# Side-chain swaps in a minibinder against a bacterial DUF6036 protein

The site on this bacterial DUF6036 domain-containing protein posed a mixed chemical problem. An exposed strand offered backbone hydrogen bonds and nonpolar side chains, while acidic and basic residues lay close together nearby. A binder had to cover the nonpolar surface without leaving buried polar groups unpaired.

Target sequence: MGDGEPEELESRAPEGKDLAFLCRELNERNAQYVIVGGFAIIAAGYARTTVDIDILIGNSVENEARVFDALAKLPDGCVRELQPGDVGAYMVVRVADEIVVDLMASASGIGYDEASKDIVWRELAGVQIPFASPALLWRMKRVTGRDKDAGDLSFLRQWFASQGQAPPP

Starting minibinder, 80 residues: MSRRREELRRRLFAELFGGDGGRGIYRVPKDPDELLRRLERVDDPAVRPRRLDPDDPDSVFDEVMRRIDEALDEYERQNR

The two are predicted to dock like this:
Amino acid sequence: MGDGEPEELESRAPEGKDLAFLCRELNERNAQYVIVGGFAIIAAGYARTTVDIDILIGNSVENEARVFDALAKLPDGCVRELQPGDVGAYMVVRVADEIVVDLMASASGIGYDEASKDIVWRELAGVQIPFASPALLWRMKRVTGRDKDAGDLSFLRQWFASQGQAPPP
Amino acid sequence: MSRRREELRRRLFAELFGGDGGRGIYRVPKDPDELLRRLERVDDPAVRPRRLDPDDPDSVFDEVMRRIDEALDEYERQNR
Repeated sequence: MGDGEPEELESRAPEGKDLAFLCRELNERNAQYVIVGGFAIIAAGYARTTVDIDILIGNSVENEARVFDALAKLPDGCVRELQPGDVGAYMVVRVADEIVVDLMASASGIGYDEASKDIVWRELAGVQIPFASPALLWRMKRVTGRDKDAGDLSFLRQWFASQGQAPPP
Repeated sequence: MSRRREELRRRLFAELFGGDGGRGIYRVPKDPDELLRRLERVDDPAVRPRRLDPDDPDSVFDEVMRRIDEALDEYERQNR
């Protein structure tokens, strides 16, 4: 495995430094975005790994261009293949660069304007990152019914209990 | 998972989402009828899983991967 010839078309799993790098580029361009999915659950305190970076973005052509410019800094520049409006036109656009970045304009029916009101800012490697709050993550995950989310949902229930709260309905 | 099986898995995934199986861009359609039609080409039509949710991309990825794995299992049984 150390011969330097992985499946050359295969992405590697992102680490926290990849998230910080990407969010720095997004912040420098004043992009509207929220980190959701696996990294947001990890940021809330759940010890697990993730295989991609999931980003909910503001659904304007201007914001999309800012996001594309940030992602163009990834080694393969895969994002340059996208067309204006693609993120809003599809359920998700997967940018399989050296790392996988999934872009979406909506998650479980929740768009950026709504999601941006329920963010927890955290600093990672000197970069301020807007993560979906535990409450927002609960709302996004409870409607899916997926077996893979059972661990995340169990963690979120425990998180609410630790705050003296019940999970939102 | 063998290297050949993983290669076939990547190509089937790419066929469903419009990529080439490697690094690049994959676009997941919002249209559930198109995804179901593509999945029926990959899966046994006698098995009817739950309906895909066009607002939940992870459910689509998971179901597609499950059906791809089932198709590969069947292919390997027939070509032993």

Each trial made one swap in the parent, the best design up to that point. All structures and changes in binding were predicted rather than measured.

## 1. R to L at position 41

Binder R41, in helix 2, made no stable target contact. Owing to this swap, predicted binding changed little, and the parent was kept. Leucine made no stable contact either, consistent with a position outside the interface.

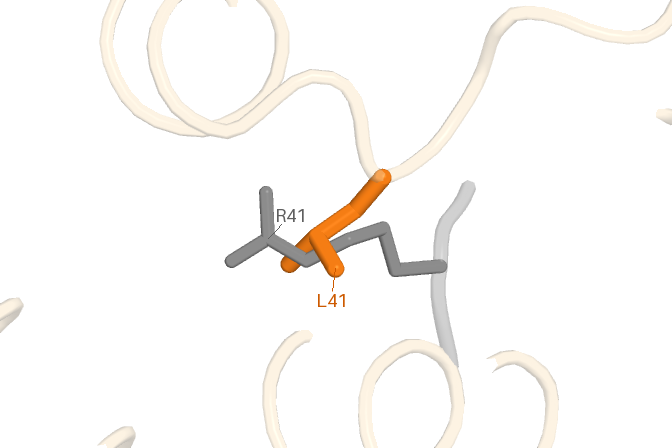
R to L at position 41, old side chain gray and new orange, with no target residue (otherwise blue) near enough to draw. The close-ups each come from a single predicted structure, whose polar contacts are dashed; the text follows the consensus of the predictions, so the two can differ.

## 2. D to T at position 55

Binder loop residue D55 lay against target S108, their backbones hydrogen-bonded. Following the swap, the binder was expected to hold about as tightly as the parent, which was retained. The pose shifted and threonine had no lasting partner, suggesting that this contact was dispensable here.

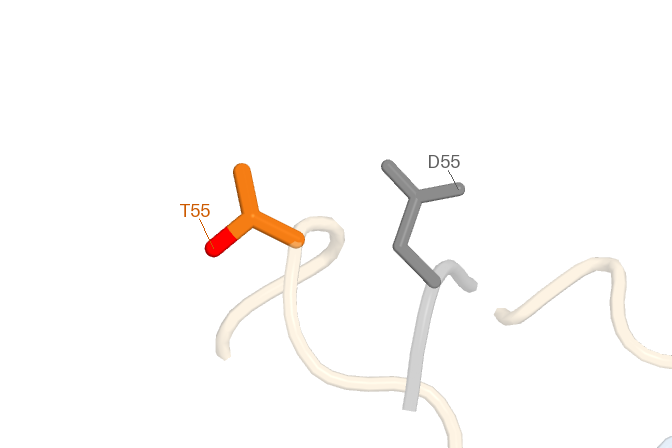
D to T at position 55, with the old binder overlaid on the new pose.

## 3. F to W at position 61

Binder loop residue F61 rested against target R94. Applied to this binder, the swap was predicted to be neutral and was not kept. Tryptophan found no steady partner, and binder R23 lost its packing against target L9. The larger ring apparently offered nothing.

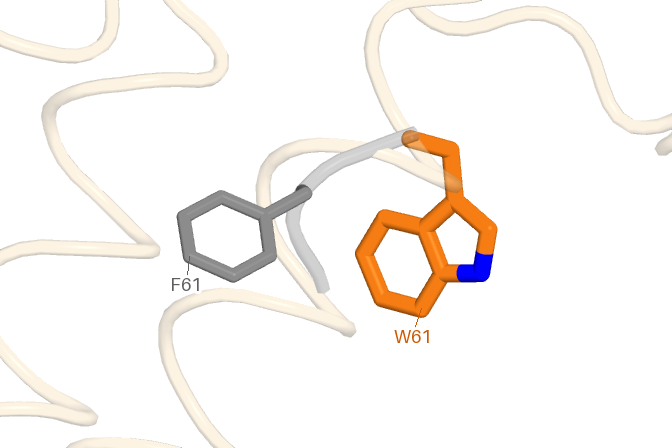
F to W at position 61, with the old binder overlaid on the new pose.

## 4. D to S at position 58

Binder loop residue D58 only grazed target K148. Per the model, the swap probably enhanced recognition, and this design became the parent. Serine hydrogen-bonded to and packed against target D54, while binder P54 reached target M91 and binder D55 added a hydrogen bond to target S108. A small neutral hydroxyl could plausibly approach a carboxylate that would repel aspartate.

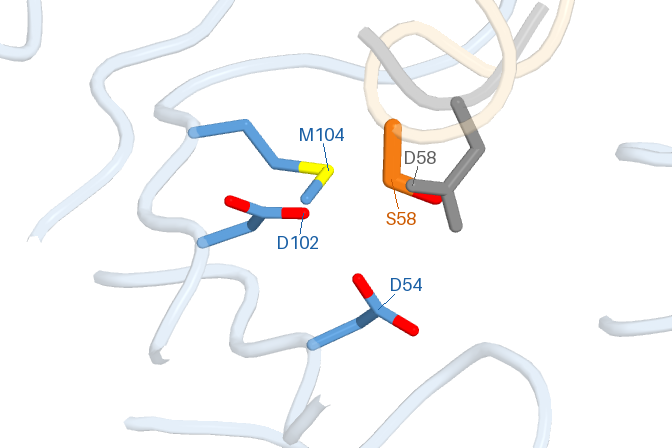
D to S at position 58, with target D54, D102 and M104.

## 5. G to R at position 24

G24, in the binder's strand, paired its backbone with target A96. Owing to the swap, the modelled complex weakened greatly, and the parent stood. No reliable pose emerged, so the new contacts were unknown. Arginine may have been too bulky for the space where the strands met.

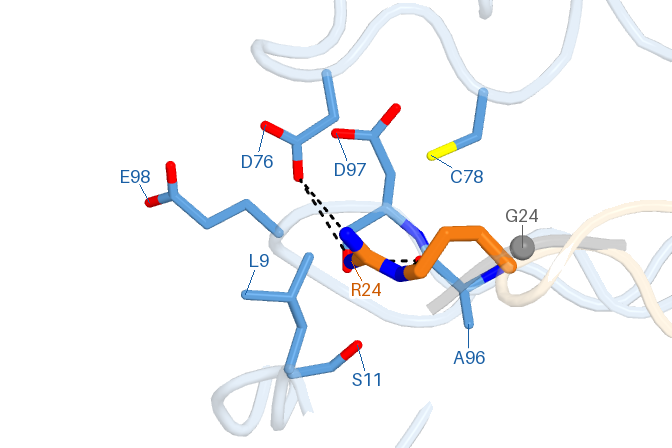
G to R at position 24, with target residues including L9, D76 and A96.

## 6. D to N at position 55

Binder D55 now hydrogen-bonded through its backbone to target S108 and touched target V143. Following the swap, predicted binding was weaker, and aspartate stayed. Asparagine preserved the hydrogen bonds, but binder P54 and P57 lost target M91 and A107, respectively, while binder S59 gained target R146. Since uncharged threonine had been tolerated in the earlier parent, altered loop packing seemed a likelier cause than lost charge.

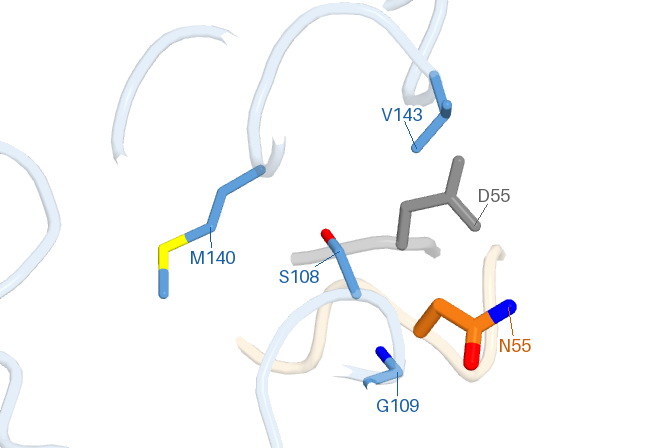
D to N at position 55, with target S108, G109, M140 and V143.

## 7. D to P at position 62

Binder D62, at the start of helix 3, had originally formed a salt bridge with target K148 but had no stable partner in this parent. Applied here, the swap was predicted to be highly beneficial, and it was carried forward alongside S58.

Proline packed against target T144, and the pose shifted. Binder F17 gained target V92 and R94, while the backbone pairing of binder D55 with target S108 disappeared, as did a close approach between the like charges of binder E6 and target E10. In this pose, binder S58 hydrogen-bonded to target T50, D52 and D54, and binder F61 lay against target M104, A107 and M140. Proline restricts the backbone and often suits a helix's first turn, so it may have set the preceding loop in a better orientation.

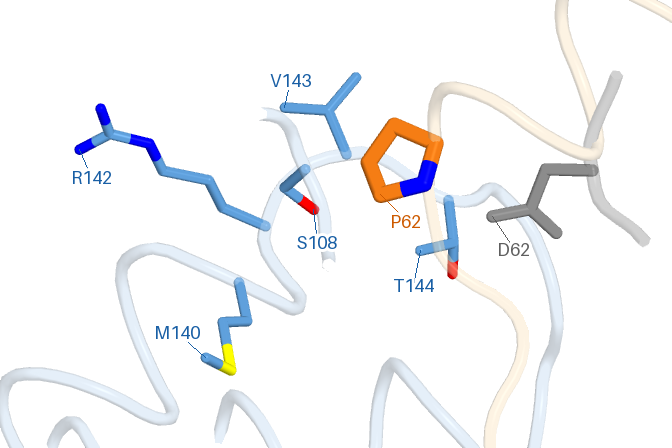
D to P at position 62, with target S108, M140, R142, V143 and T144.

## 8. R to D at position 50

Binder loop residue R50 had no persistent target contact. Per the model, the swap probably impaired recognition, and it was dropped. Aspartate also had no partner, but packing against target E10, V51 and R146 was lost elsewhere. Local contacts did not explain the result.

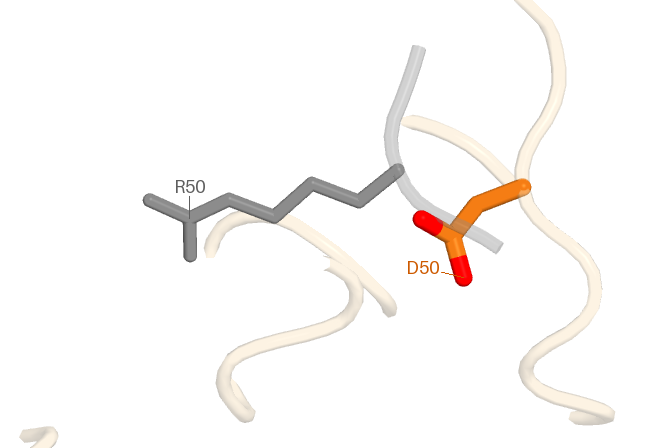
R to D at position 50, with no target residue near enough to draw.

## 9. K to D at position 30

Binder K30, just beyond the strand, hydrogen-bonded to the backbone of target G88 and lay along target A89, Y90 and M91. Owing to the swap, the predicted complex weakened sharply, so lysine stayed. Aspartate retained only the M91 contact, probably because it lacked lysine's reach and hydrogen-bond donor.

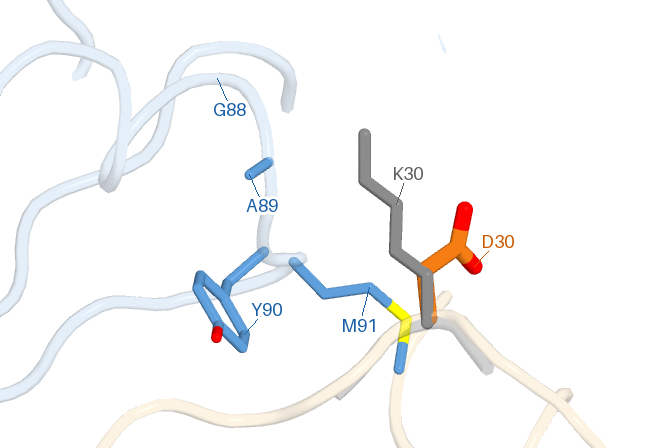
K to D at position 30, with target G88, A89, Y90 and M91.

## 10. R to E at position 3

Binder R3, in helix 1, did not steadily touch the target. Following the swap, the binder was expected to bind less tightly and was set aside. Glutamate made no stable contact either, though binder R9 moved near the like-charged target R146 and packing against target E10 and R146 lapsed. The effect was presumably indirect.

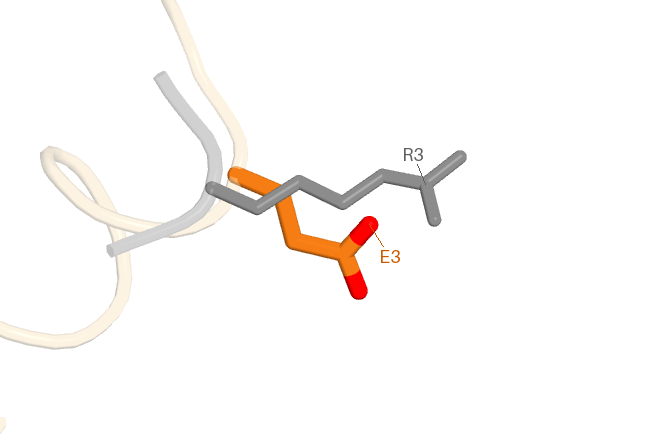
R to E at position 3, with no target residue near enough to draw.

## 11. L to A at position 36

Binder L36, in helix 2, had no lasting target contact. Applied to this binder, the swap was predicted to be strongly detrimental and was discarded. Alanine also stayed off the interface, yet binder F17, R23 and V60 each lost some packing. Leucine may have supported the binder's own fold, although the target contacts could not establish this.

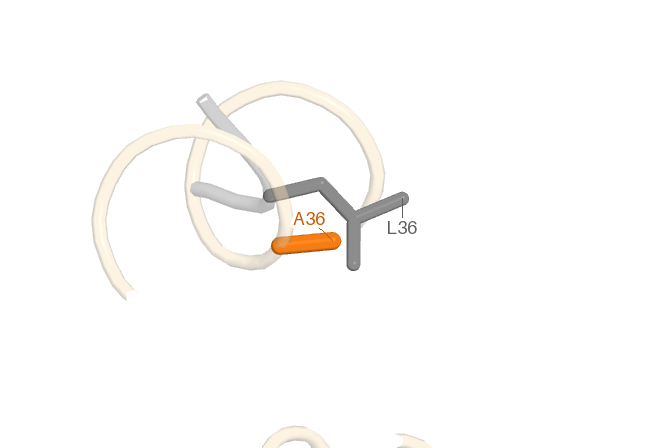
L to A at position 36, with no target residue near enough to draw.

## 12. S to V at position 59

Binder loop residue S59 hydrogen-bonded to target D54. Per the model, the swap probably impaired recognition severely, and serine was retained. Valine touched target K141 instead, and binder F17 lost its hydrogen bond to target R94. Replacing a hydroxyl beside a carboxylate with a branched nonpolar group likely unsettled the loop.

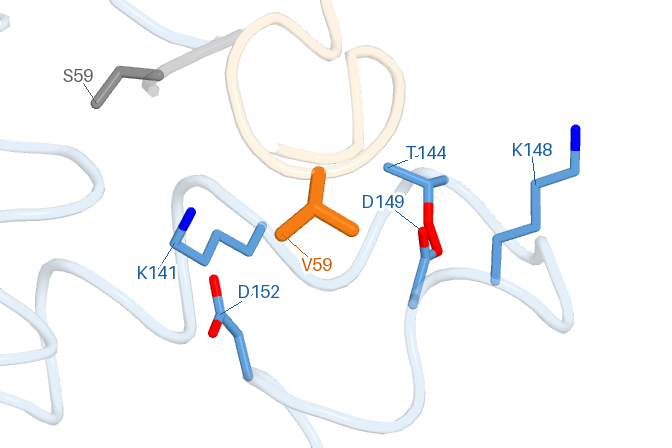
S to V at position 59, with target residues including K141, T144 and K148.

## 13. R to N at position 23

Binder loop residue R23 formed a salt bridge with target D76 and contacted target L9, E10 and A96 through E98. Owing to the swap, the computed complex weakened, leaving the parent unchanged. Asparagine kept the backbone pairing with target L9 and hydrogen-bonded to target S11, D76 and D97. These neutral bonds apparently could not replace arginine's charge and longer reach.

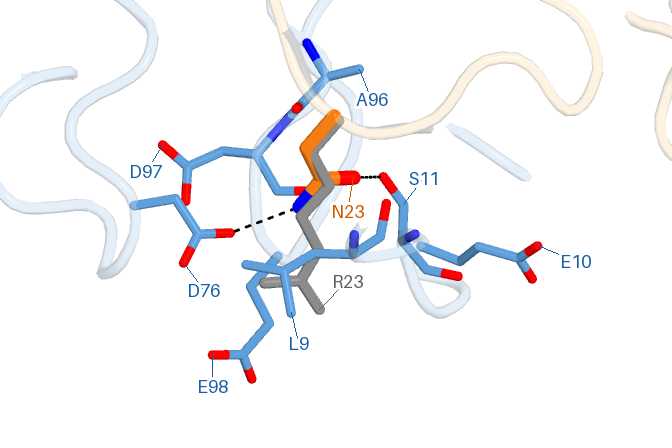
R to N at position 23, with target residues including L9, S11, D76 and D97.

## 14. Y to W at position 26

Binder strand residue Y26 paired its backbone with target R94 and packed against target R94 and A96. Following the swap, predicted binding was looser, so tyrosine stayed. Tryptophan held R94 but lost A96, suggesting that the fused ring fitted this surface less well.

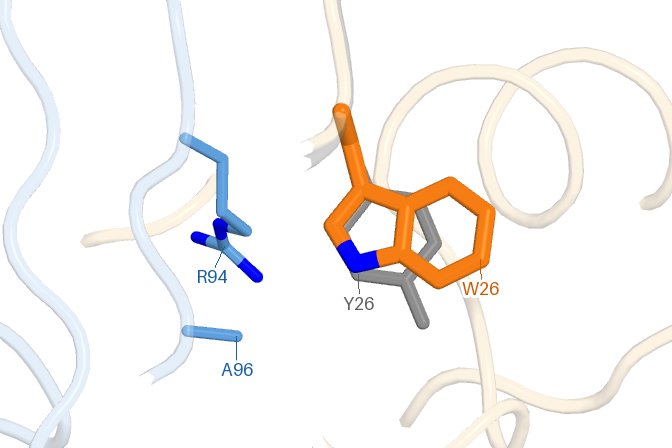
Y to W at position 26, with target R94 and A96.

## 15. K to L at position 30

Binder K30 spanned target G88 through M91. Applied to this binder, the swap was predicted to be very detrimental and was not adopted. Leucine touched target Y90 and M91 but lost A89 and the G88 hydrogen bond. Aspartate had lost these too, which pointed to a need for a long side chain ending in a donor.

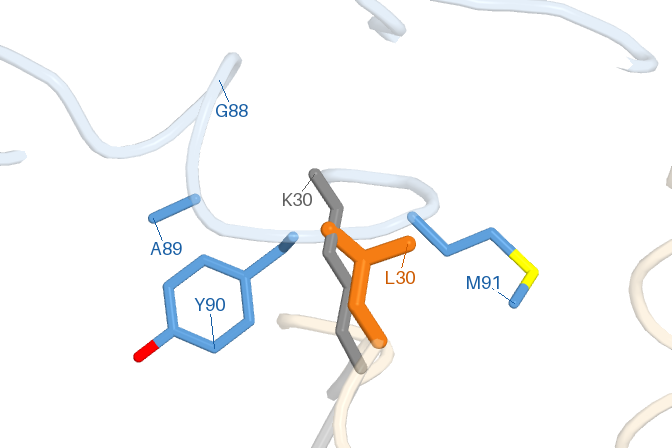
K to L at position 30, with target G88, A89, Y90 and M91.

## 16. V to I at position 28

Binder strand residue V28 met target M91 and V92 through backbone hydrogen bonds and packing. Per the model, the swap probably impaired recognition, and valine remained. Isoleucine made the same contacts, so they did not explain the loss, although its extra carbon may have caused crowding.

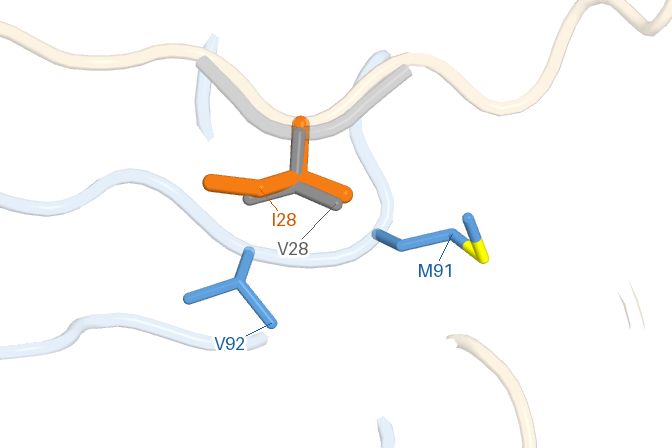
V to I at position 28, with target M91 and V92.

## 17. V to S at position 60

Binder loop residue V60 leaned on target R146. Owing to the swap, the modelled complex weakened, and the parent was kept. Serine only brushed target G37, G38 and D54. Valine's nonpolar surface had probably been a better match for the arginine's hydrocarbon stem.

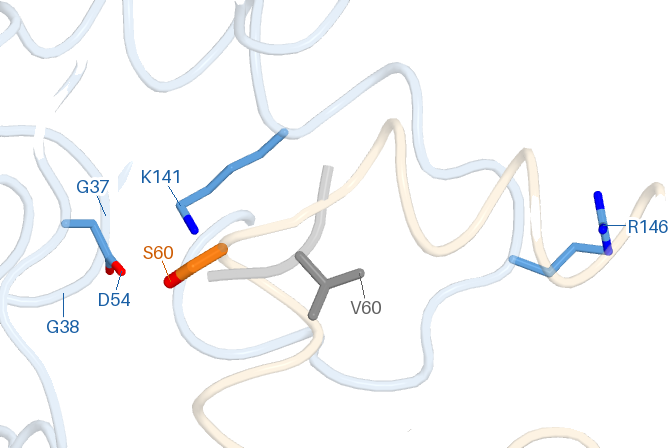
V to S at position 60, with target G37, G38, D54, K141 and R146.

## The best design and what the target favored

The best design came from trial 7 and carried D to S at position 58 and D to P at position 62. Its predicted binding was far better than that of the starting design, and its interface was modelled with confidence.

Final sequence: MSRRREELRRRLFAELFGGDGGRGIYRVPKDPDELLRRLERVDDPAVRPRRLDPDDPSSVFPEVMRRIDEALDEYERQNR

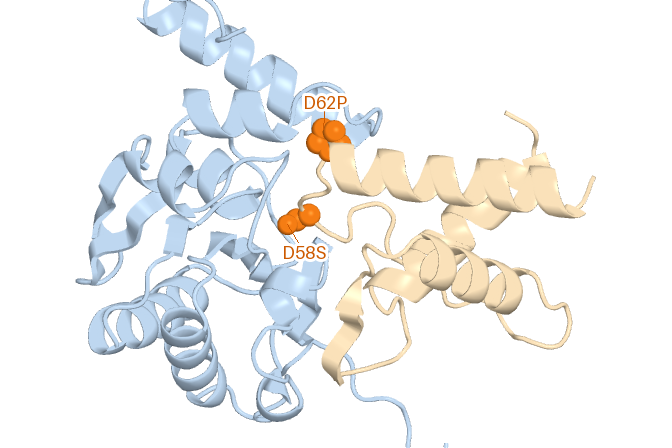
The final complex, target pale blue and binder pale orange, with side chains changed from the start as orange spheres.

The predictions favored an interface built on binder positions 23 to 30, paired along the target's strand. They preferred arginine at 23 for target D76, glycine at 24, tyrosine at 26, compact valine at 28, and lysine at 30 to reach the backbone of target G88. Binder I25 and R27 added packing and a salt bridge but were not varied.

In the binder's second contact region, the predictions favored small hydroxyl side chains at 58 and 59 facing target D54, nonpolar valine at 60, and proline at 62. They argued against extra bulk along the strand, shorter side chains at 23 or 30, an acid at 58, and a nonpolar group at 59. Away from the interface, they also disfavored trimming binder L36 or reversing the charge of binder R3 or R50.